# An antibody Fv against a halobacterial PRC-barrel protein

The starting design was an antibody Fv that set aromatic heavy-chain residues against the strands and loops of a PRC-barrel domain protein from Halobacteria, while its light chain reached a neighbouring loop. Every structure and outcome described here was computed, not measured.

Target: MTTVLASTLSDTPVLGSDGTEIGTVHNVTMDVETGHLAHLLVSPATERSYGFARTEDGQLRVPAGRMVDVGDYVVIDRSVE

Starting design: VH: QVQLVQSGAEVKKPGASVKVSCKASGYTSTYLFINWVRQATGQGLEWMGWIFLNLPYTGYAQKFQGRVTMTRNTSISTAYMELSSLRSEDTAVYYCARADFKLGFEALAYWGQGTTVTVSS VL: QSVLTQPPSVSAAPGQKVTISCSGSSSNIGGGKVSWYQQLPGTAPKLLIYDNNKRPSGIPDRFSGSKSGTSATLGITGLQTGDEADYYCGTLDDSEPGARVFGGGTKLTVL

Predicted complex (target, then binder):
């Protein structure tokens, strides 16, 4: 079982599974009733949407279920069209 | 010192297949992201696809879909590109190239020496 | 036919300046980051510029890059005979996940 400190995610670069650099983690959201992560909030590298909705602050809202690995990058699954 | 060392030159007949290897060495990040790019004599660079060595993802250029297969052996830090149903127009130098996480994953920071594949009857 | 358009050749005398253009579209240069590659005769390409205008370690500051809209430009000042090479721009293209596109290349001749 692999766990990471949530503070370690902040400012971690975000890589798409297609080798696209998407941005950097700004923050995460959590379902307060379950404790599950809901979304990564990602400061985008460019003005592209990368297929994700934006918050009012301009952050990409990436569903937490897209996360596939955490290391030098947070890797998110973009293999689905 | 990051290095990409490719397998040697190949001579093939039309209809055959070729498999080129690319071994990465030197200090590297957790994510080895290898792109394959070819160049026919006197021509430009043509992207063929990418593979992660340590994640289960690949992507192929539409032009090569169905003829290209990219595989890996992570224990020896080696990527492979296999191109089947070879034609004379597949004669080219085949390069592997990788990103550096400090320069981002969009630029190809390191290139192998190239593998010449000649397809002739 | 390359997706990104570059002039086929440029030339100038030693010590002078040249620019090499790279034209694309909103699906590639307009939304992405541009890299430039130098290919000396008989060698593999070498990364010259990344992230539109940044130089990797070891690339002299007489090489510069810029991007505006759907176009990018490589600038080379203080030309030397050793700069004779083919130069390629490259970027991601939104047509396919992770697809990379290159310009057709520009041959630089130093006269």
């Amino acid at each position: 079982m692999t766990t990471v400190l949530a503070s370690t995610l902040s400012d971690t670069p975000v890589l798409g599974s297609d080798g696209t650099e998407i941005g950097t983690v700004h923050n995460v959201t959590m379902d307060v009733e379950t404790g599950h992560l809901a979304h990564l909030l990602v400061s985008p590298a460019t003005e592209r949407s990368y297929g994700f909705a934006r918050t009012e602050d301009g952050q990409l809202r990436v569903p937490a279920g897209r996360m596939v690995d955490v290391g030098d990058y947070v890797v998110i699954d973009r293999s689905v069209e | 010192q990051v290095q990409l060392v490719q397998s040697g030159a190949e001579v093939k007949k039309p209809g055959a297949s070729v498999k080129v290897s690319c071994k990465a060495s030197g200090y590297t990040s957790t994510y080895l992201f290898i792109n394959w790019v070819r160049q026919a004599t006197g021509q430009g660079l043509e992207w063929m696809g990418w593979i992660f060595l340590n994640l289960p993802y690949t992507g192929y250029a539409q032009k090569f879909q169905g003829r290209v297969t990219m595989t890996r052996n992570t224990s020896i830090s080696t990527a492979y590109m296999e191109l089947s149903s070879l034609r004379s127009e597949d004669t080219a130098v085949y390069y592997c190239a990788r990103a550096d996480f400090k320069l981002g994953f969009e630029a190809l920071a390191y290139w192998g020496q190239g593998t010449t594949v000649t397809v002739s009857s | 036919q390359s997706v990104l358009t570059q002039p086929p050749s440029v030339s100038a005398a030693p010590g002078q300046k040249v620019t090499i253009s790279c034209s694309g579209s909103s699906s590639n240069i307009g939304g992405g980051k541009v890299s430039w590659y130098q290919q000396l005769p008989g060698t593999a390409p070498k990364l010259l510029i990344y992230d539109n205008n940044k130089r990797p370690s070891g690339i002299p500051d007489r090489f510069s890059g810029s991007k505006s809209g759907t176009s990018a430009t490589l600038g080379i000042t203080g030309l030397q005979t050793g700069d004779e090479a083919d130069y390629y721009c490259g970027t991601l293209d939104d047509s396919e996940p992770g697809a990379r596109v290159f310009g057709g290349g520009t041959k630089l001749t130093v006269l």

Numbering is sequential along each chain. Binder residues are labelled heavy or light, and all others belong to the target.

Heavy Phe33, Trp50, Phe52 and Tyr57 lined the target segment from Leu15 to Gly19. Heavy Phe101 and Phe105 converged on target Tyr73, as did heavy Tyr31, which also hydrogen-bonded to target Asp69. The backbone of light CDR1 engaged target Thr46 and Arg48, and light Asp94 formed a salt bridge with that arginine.

## The surface around target Leu15

The mutant heavy F101Y/F105R with light G32K was a far poorer predicted binder than the start. Heavy Phe101 and Phe105 had covered target Tyr73, the latter also reaching Leu15, while light Gly32 had grazed Arg48. No reliable pose emerged. A charge on this hydrophobic patch could be costly, as could a lysine near Arg48, but the effects were inseparable.

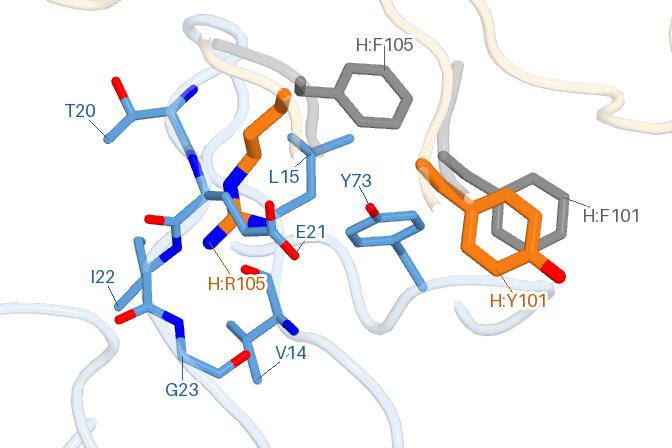
Heavy F101Y/F105R laid onto the earlier pose, with old side chains gray, new ones orange and target residues, including Leu15, Glu21 and Tyr73, blue. Throughout, dashed lines are the polar contacts of just the one model drawn; the text goes by what most predictions agree on, which may be fewer bonds.

Heavy F52T left predicted binding about level, so the start remained the incumbent. The ring had rested on target Leu15, Ser17 and Gly19, whereas threonine hydrogen-bonded to the Ser17 backbone. That bond and new packing by neighbours may have offset the loss of the ring and of backbone bonds to target Asp72 and Tyr73.

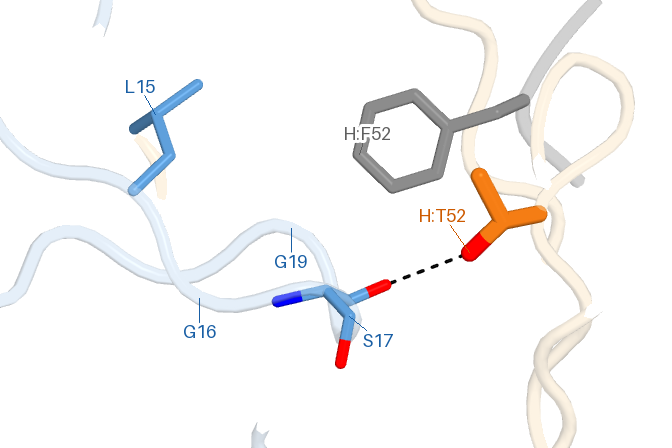
Heavy F52T beside target Leu15, Gly16, Ser17 and Gly19.

## The flanks at target Asp69 and Arg48

Heavy Y31W with light D94L gave a better predicted binder and became the incumbent. The tyrosine's hydrogen bonds and packing disappeared, as did the aspartate's salt bridge, and neither replacement made a steady contact. The pose shifted, however, bringing heavy Trp50 onto target Gly19, heavy Phe52 onto Val75 and heavy Phe101 onto Pro13. The benefit may have come from this reseating, which could not be assigned to either change alone.

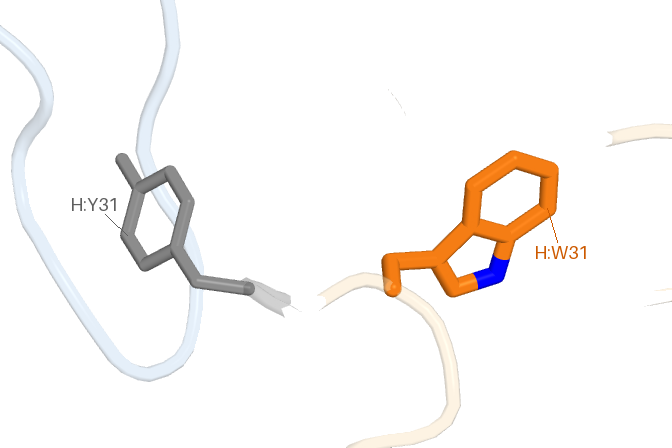
Heavy Y31W, with the old binder laid onto the new pose and no target residue near enough to draw.

Heavy T58S with light K33P/S95M was also a better predicted binder and was carried forward. None of the old residues had held a steady contact, and of the new ones only light Pro33 even brushed the target, at Ala45 and Thr46. Elsewhere, heavy Trp31 gained target Tyr73, heavy Phe101 gained Leu15 and heavy Phe105 gained Pro13, although other packing was lost. The changed residues' own contacts did not explain the result, but proline may have altered how its loop sat.

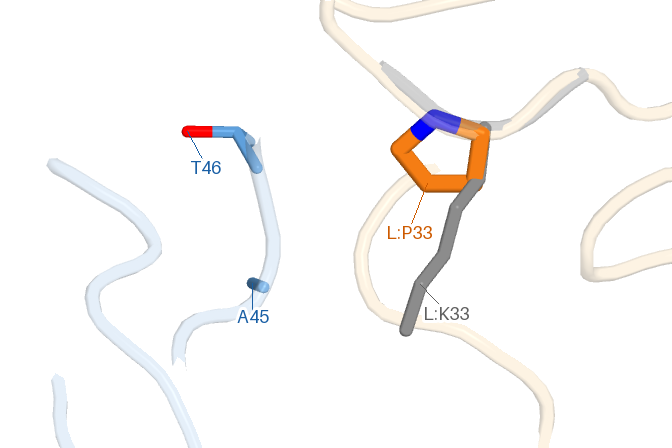
Light K33P near target Ala45 and Thr46, with the old binder laid onto the new pose.

## Heavy CDR3 and the target loop around Gly19

Combining heavy Y57L/F101L with light P97L produced a far poorer predicted binder. Heavy Tyr57 had lain against target Ser17, heavy Phe101 across Pro13, Leu15 and Tyr73, and light Pro97 against Asp18. The mutant could not be placed with confidence. Leucine is hydrophobic but offers neither a flat ring nor proline's rigidity, so shape may have mattered.

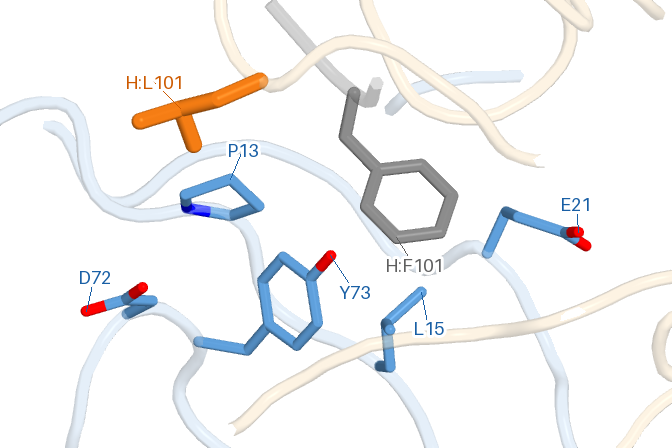
Heavy F101L laid onto the earlier pose, among target Pro13, Leu15, Glu21, Asp72 and Tyr73.

Heavy W31Y/F105P was a poorer predicted binder than the incumbent. The tryptophan had by now spread along target Asp69 to Tyr73, but the restored tyrosine only grazed Asp72 and did not recover its original bonds. Proline kept the phenylalanine's contacts with target Pro13, Leu15 and Glu21 while losing Gly23 and Ala45. Reduced coverage at either site could account for the decline.

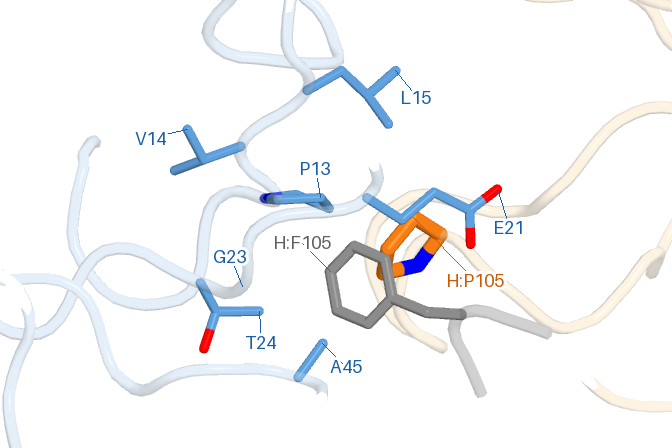
Heavy F105P with target residues including Pro13, Leu15, Glu21, Gly23 and Ala45.

With heavy F33G and light G30N/G98H, the Fv became a far poorer predicted binder. Heavy Phe33 had covered target Gly19, light Gly98 had shared a backbone hydrogen bond with it, and light Gly30 had skimmed Glu47. No dependable pose remained. Because Gly19 lacks a side chain, it permits a close fit, which removing one ring and inserting another nearby may have spoiled.

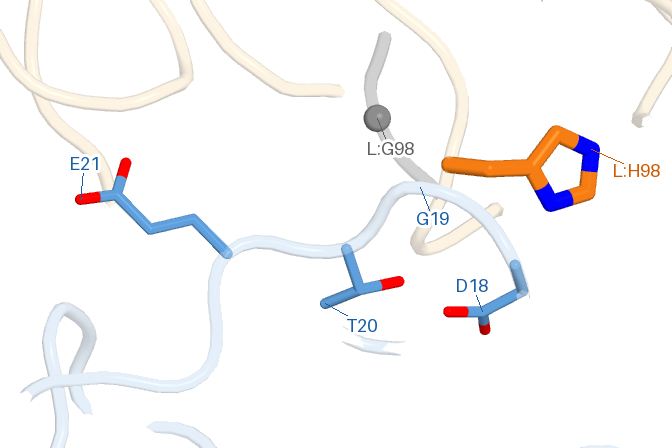
Light G98H beside target Asp18, Gly19, Thr20 and Glu21.

Heavy F101I with light P97M likewise proved a far poorer predicted binder. Methionine retained the proline's contact with target Asp18, but isoleucine sat on Asp72 and Tyr73 and no longer reached Pro13 or Leu15. Heavy Trp31 and Phe105 also lost some packing. As with leucine earlier, an aliphatic side chain seemed a poor substitute for the ring, although neither was tested alone.

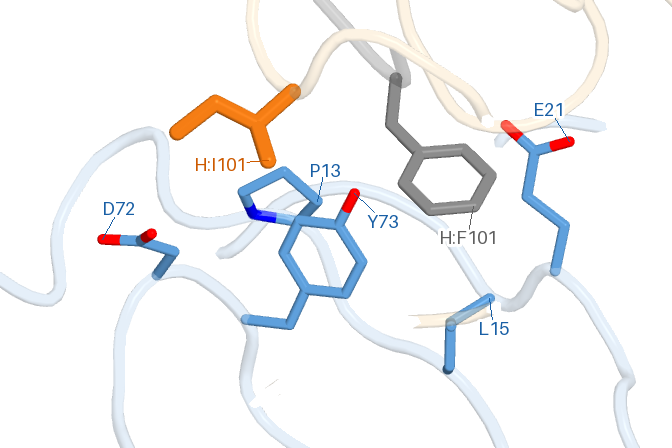
Heavy F101I among target Pro13, Leu15, Glu21, Asp72 and Tyr73.

## Target Glu21 and the light-chain rim

The single change heavy E106G yielded a better predicted binder, which took over as incumbent. Glutamate had made no steady contact, whereas the glycine backbone hydrogen-bonded to target Glu21. Heavy Phe101 also gained packing on Glu21 as light Leu92 lost it. Removing the side chain plausibly relieved repulsion between the acids and let the backbone approach.

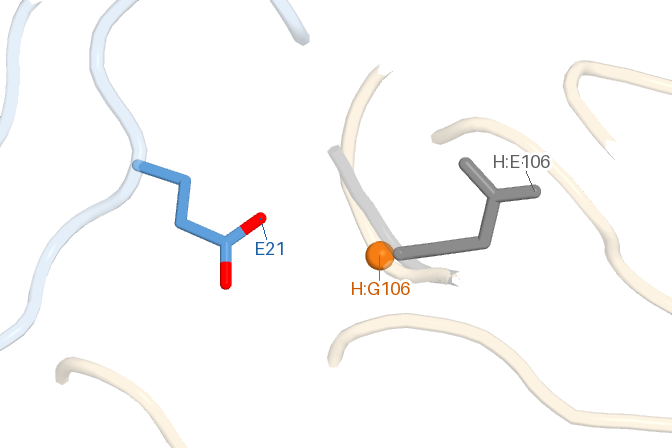
Heavy E106G beside target Glu21.

Light S27Y made no appreciable difference to predicted binding and was not kept. Neither serine nor tyrosine engaged the target steadily, so the added ring apparently found nothing to cover. New packing between heavy Leu55 and target Asp69 brought no evident benefit.

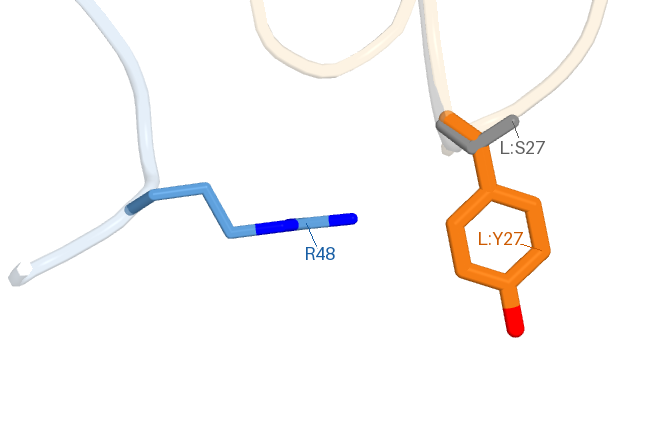
Light S27Y near target Arg48.

Heavy F33Y/G106A with light G31A made a far poorer predicted binder. Tyrosine kept the contact with target Gly19, bonded to its backbone and reached Leu15. Both alanines, however, lost the glycines' backbone hydrogen bonds, to target Glu21 from the heavy chain and Glu47 from the light. Even a methyl group may have hindered these close approaches, though the tyrosine could also have contributed.

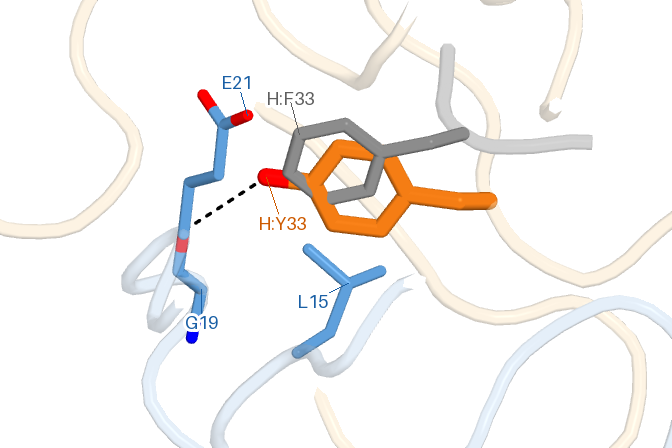
Heavy F33Y with target Leu15, Gly19 and Glu21.

The mutant heavy F33S/Y57N with light G98H was a far poorer predicted binder too. Serine gave up the ring's packing on target Gly19, and asparagine exchanged packing on Ser17 for a bond to its backbone. Histidine lay against Gly19, which the glycine had only brushed in this incumbent. A small heavy residue 33 had again accompanied light His98, so their effects stayed entangled.

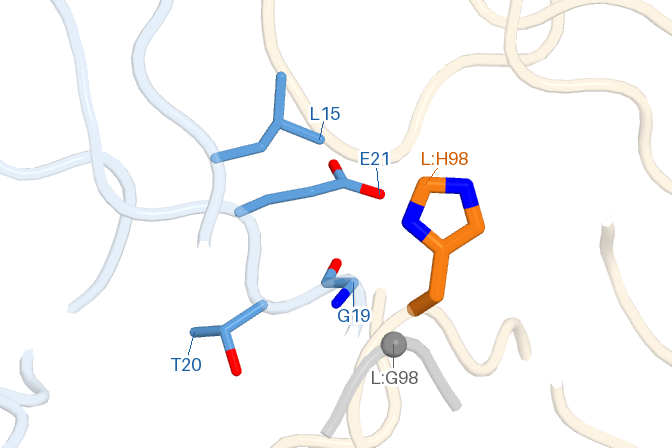
Light G98H among target Leu15, Gly19, Thr20 and Glu21.

## The target loops at Ala45 and Asp72

Light P33A was neither a better nor a poorer predicted binder, and the incumbent stood. The proline's faint contacts with target Ala45 and Thr46 vanished, suggesting that neither they nor its rigid ring were essential here.

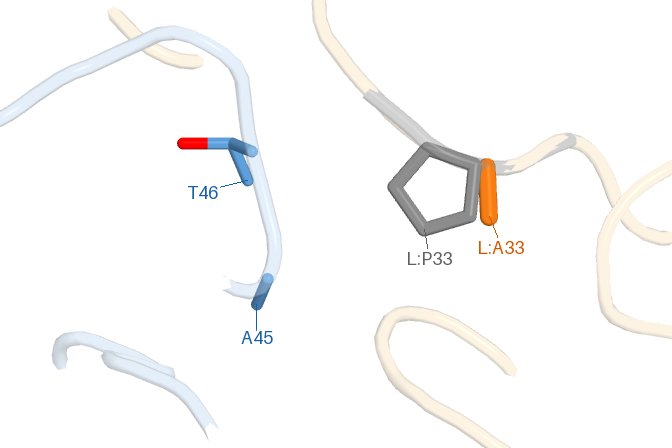
Light P33A near target Ala45 and Thr46.

Pairing heavy F105H with light P33Y resulted in a far poorer predicted binder. Phenylalanine had spanned target Pro13, Glu21, Gly23 and Ala45, but histidine kept only Ala45. The tyrosine also settled on Ala45, which proline had merely grazed. The smaller, more polar histidine probably covered this surface less well, and tyrosine may have crowded it.

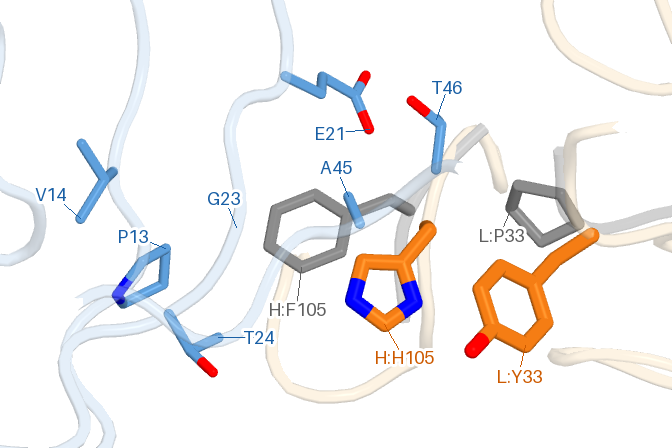
Heavy F105H and light P33Y with target residues including Pro13, Glu21, Gly23, Ala45 and Thr46.

Heavy W31N with light S27K/G31K came out as a poorer predicted binder. Asparagine hydrogen-bonded to target Asp69 and the backbones of Asp72 and Tyr73, but retained the tryptophan's packing only at Tyr73. Light Lys27, like the serine, made no steady contact, while light Lys31 kept the backbone bond to Glu47 and added packing there. The new hydrogen bonds, which must compete with water, may not have repaid the lost aromatic surface.

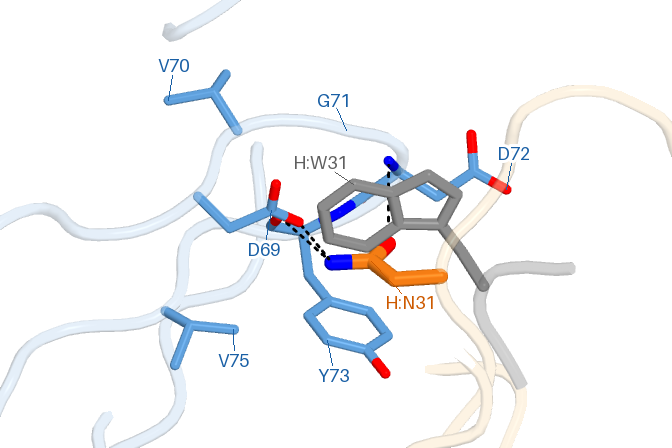
Heavy W31N beside target Asp69 to Tyr73 and Val75.

## The interface as a whole

The best design carried heavy Y31W/T58S/E106G and light K33P/D94L/S95M. It was a far better predicted binder than the start, with a confidently modelled interface.

Final design: VH: QVQLVQSGAEVKKPGASVKVSCKASGYTSTWLFINWVRQATGQGLEWMGWIFLNLPYSGYAQKFQGRVTMTRNTSISTAYMELSSLRSEDTAVYYCARADFKLGFGALAYWGQGTTVTVSS VL: QSVLTQPPSVSAAPGQKVTISCSGSSSNIGGGPVSWYQQLPGTAPKLLIYDNNKRPSGIPDRFSGSKSGTSATLGITGLQTGDEADYYCGTLDLMEPGARVFGGGTKLTVL

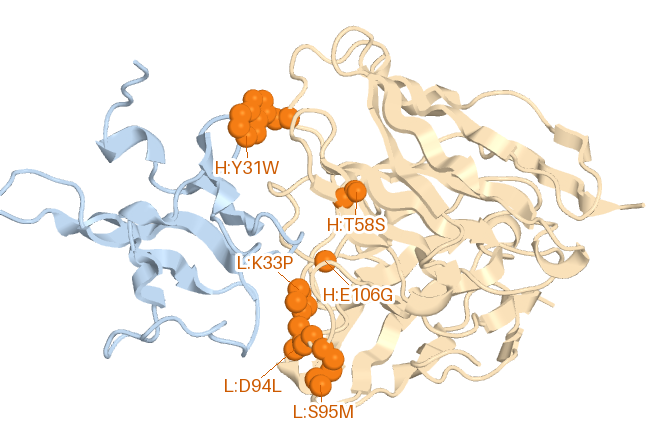
The final complex, with the target pale blue, the binder pale orange and side chains that differ from the start as orange spheres.

The predictions favored broad aromatic coverage: tryptophan at heavy 31 along target Asp69 to Tyr73, and phenylalanines at heavy 33 over Gly19, heavy 101 between Pro13, Leu15 and Tyr73, and heavy 105 from Pro13 to Ala45. Those preferences were inferred from combined changes. The only gain from a single change came from glycine at heavy 106, whose backbone met target Glu21 alongside a salt bridge from light Arg100. Leucine at light 94 ultimately rested on target Thr46 and Arg48, so the original salt bridge there appeared dispensable.

Heavy 52, light 27 and light 33 tolerated the single changes tried. The predictions disfavored an acid at heavy 106, along with combinations that replaced the central rings with small, aliphatic or polar side chains, or that added bulk at heavy 106 or light 98, where the binder's backbone ran close to the target.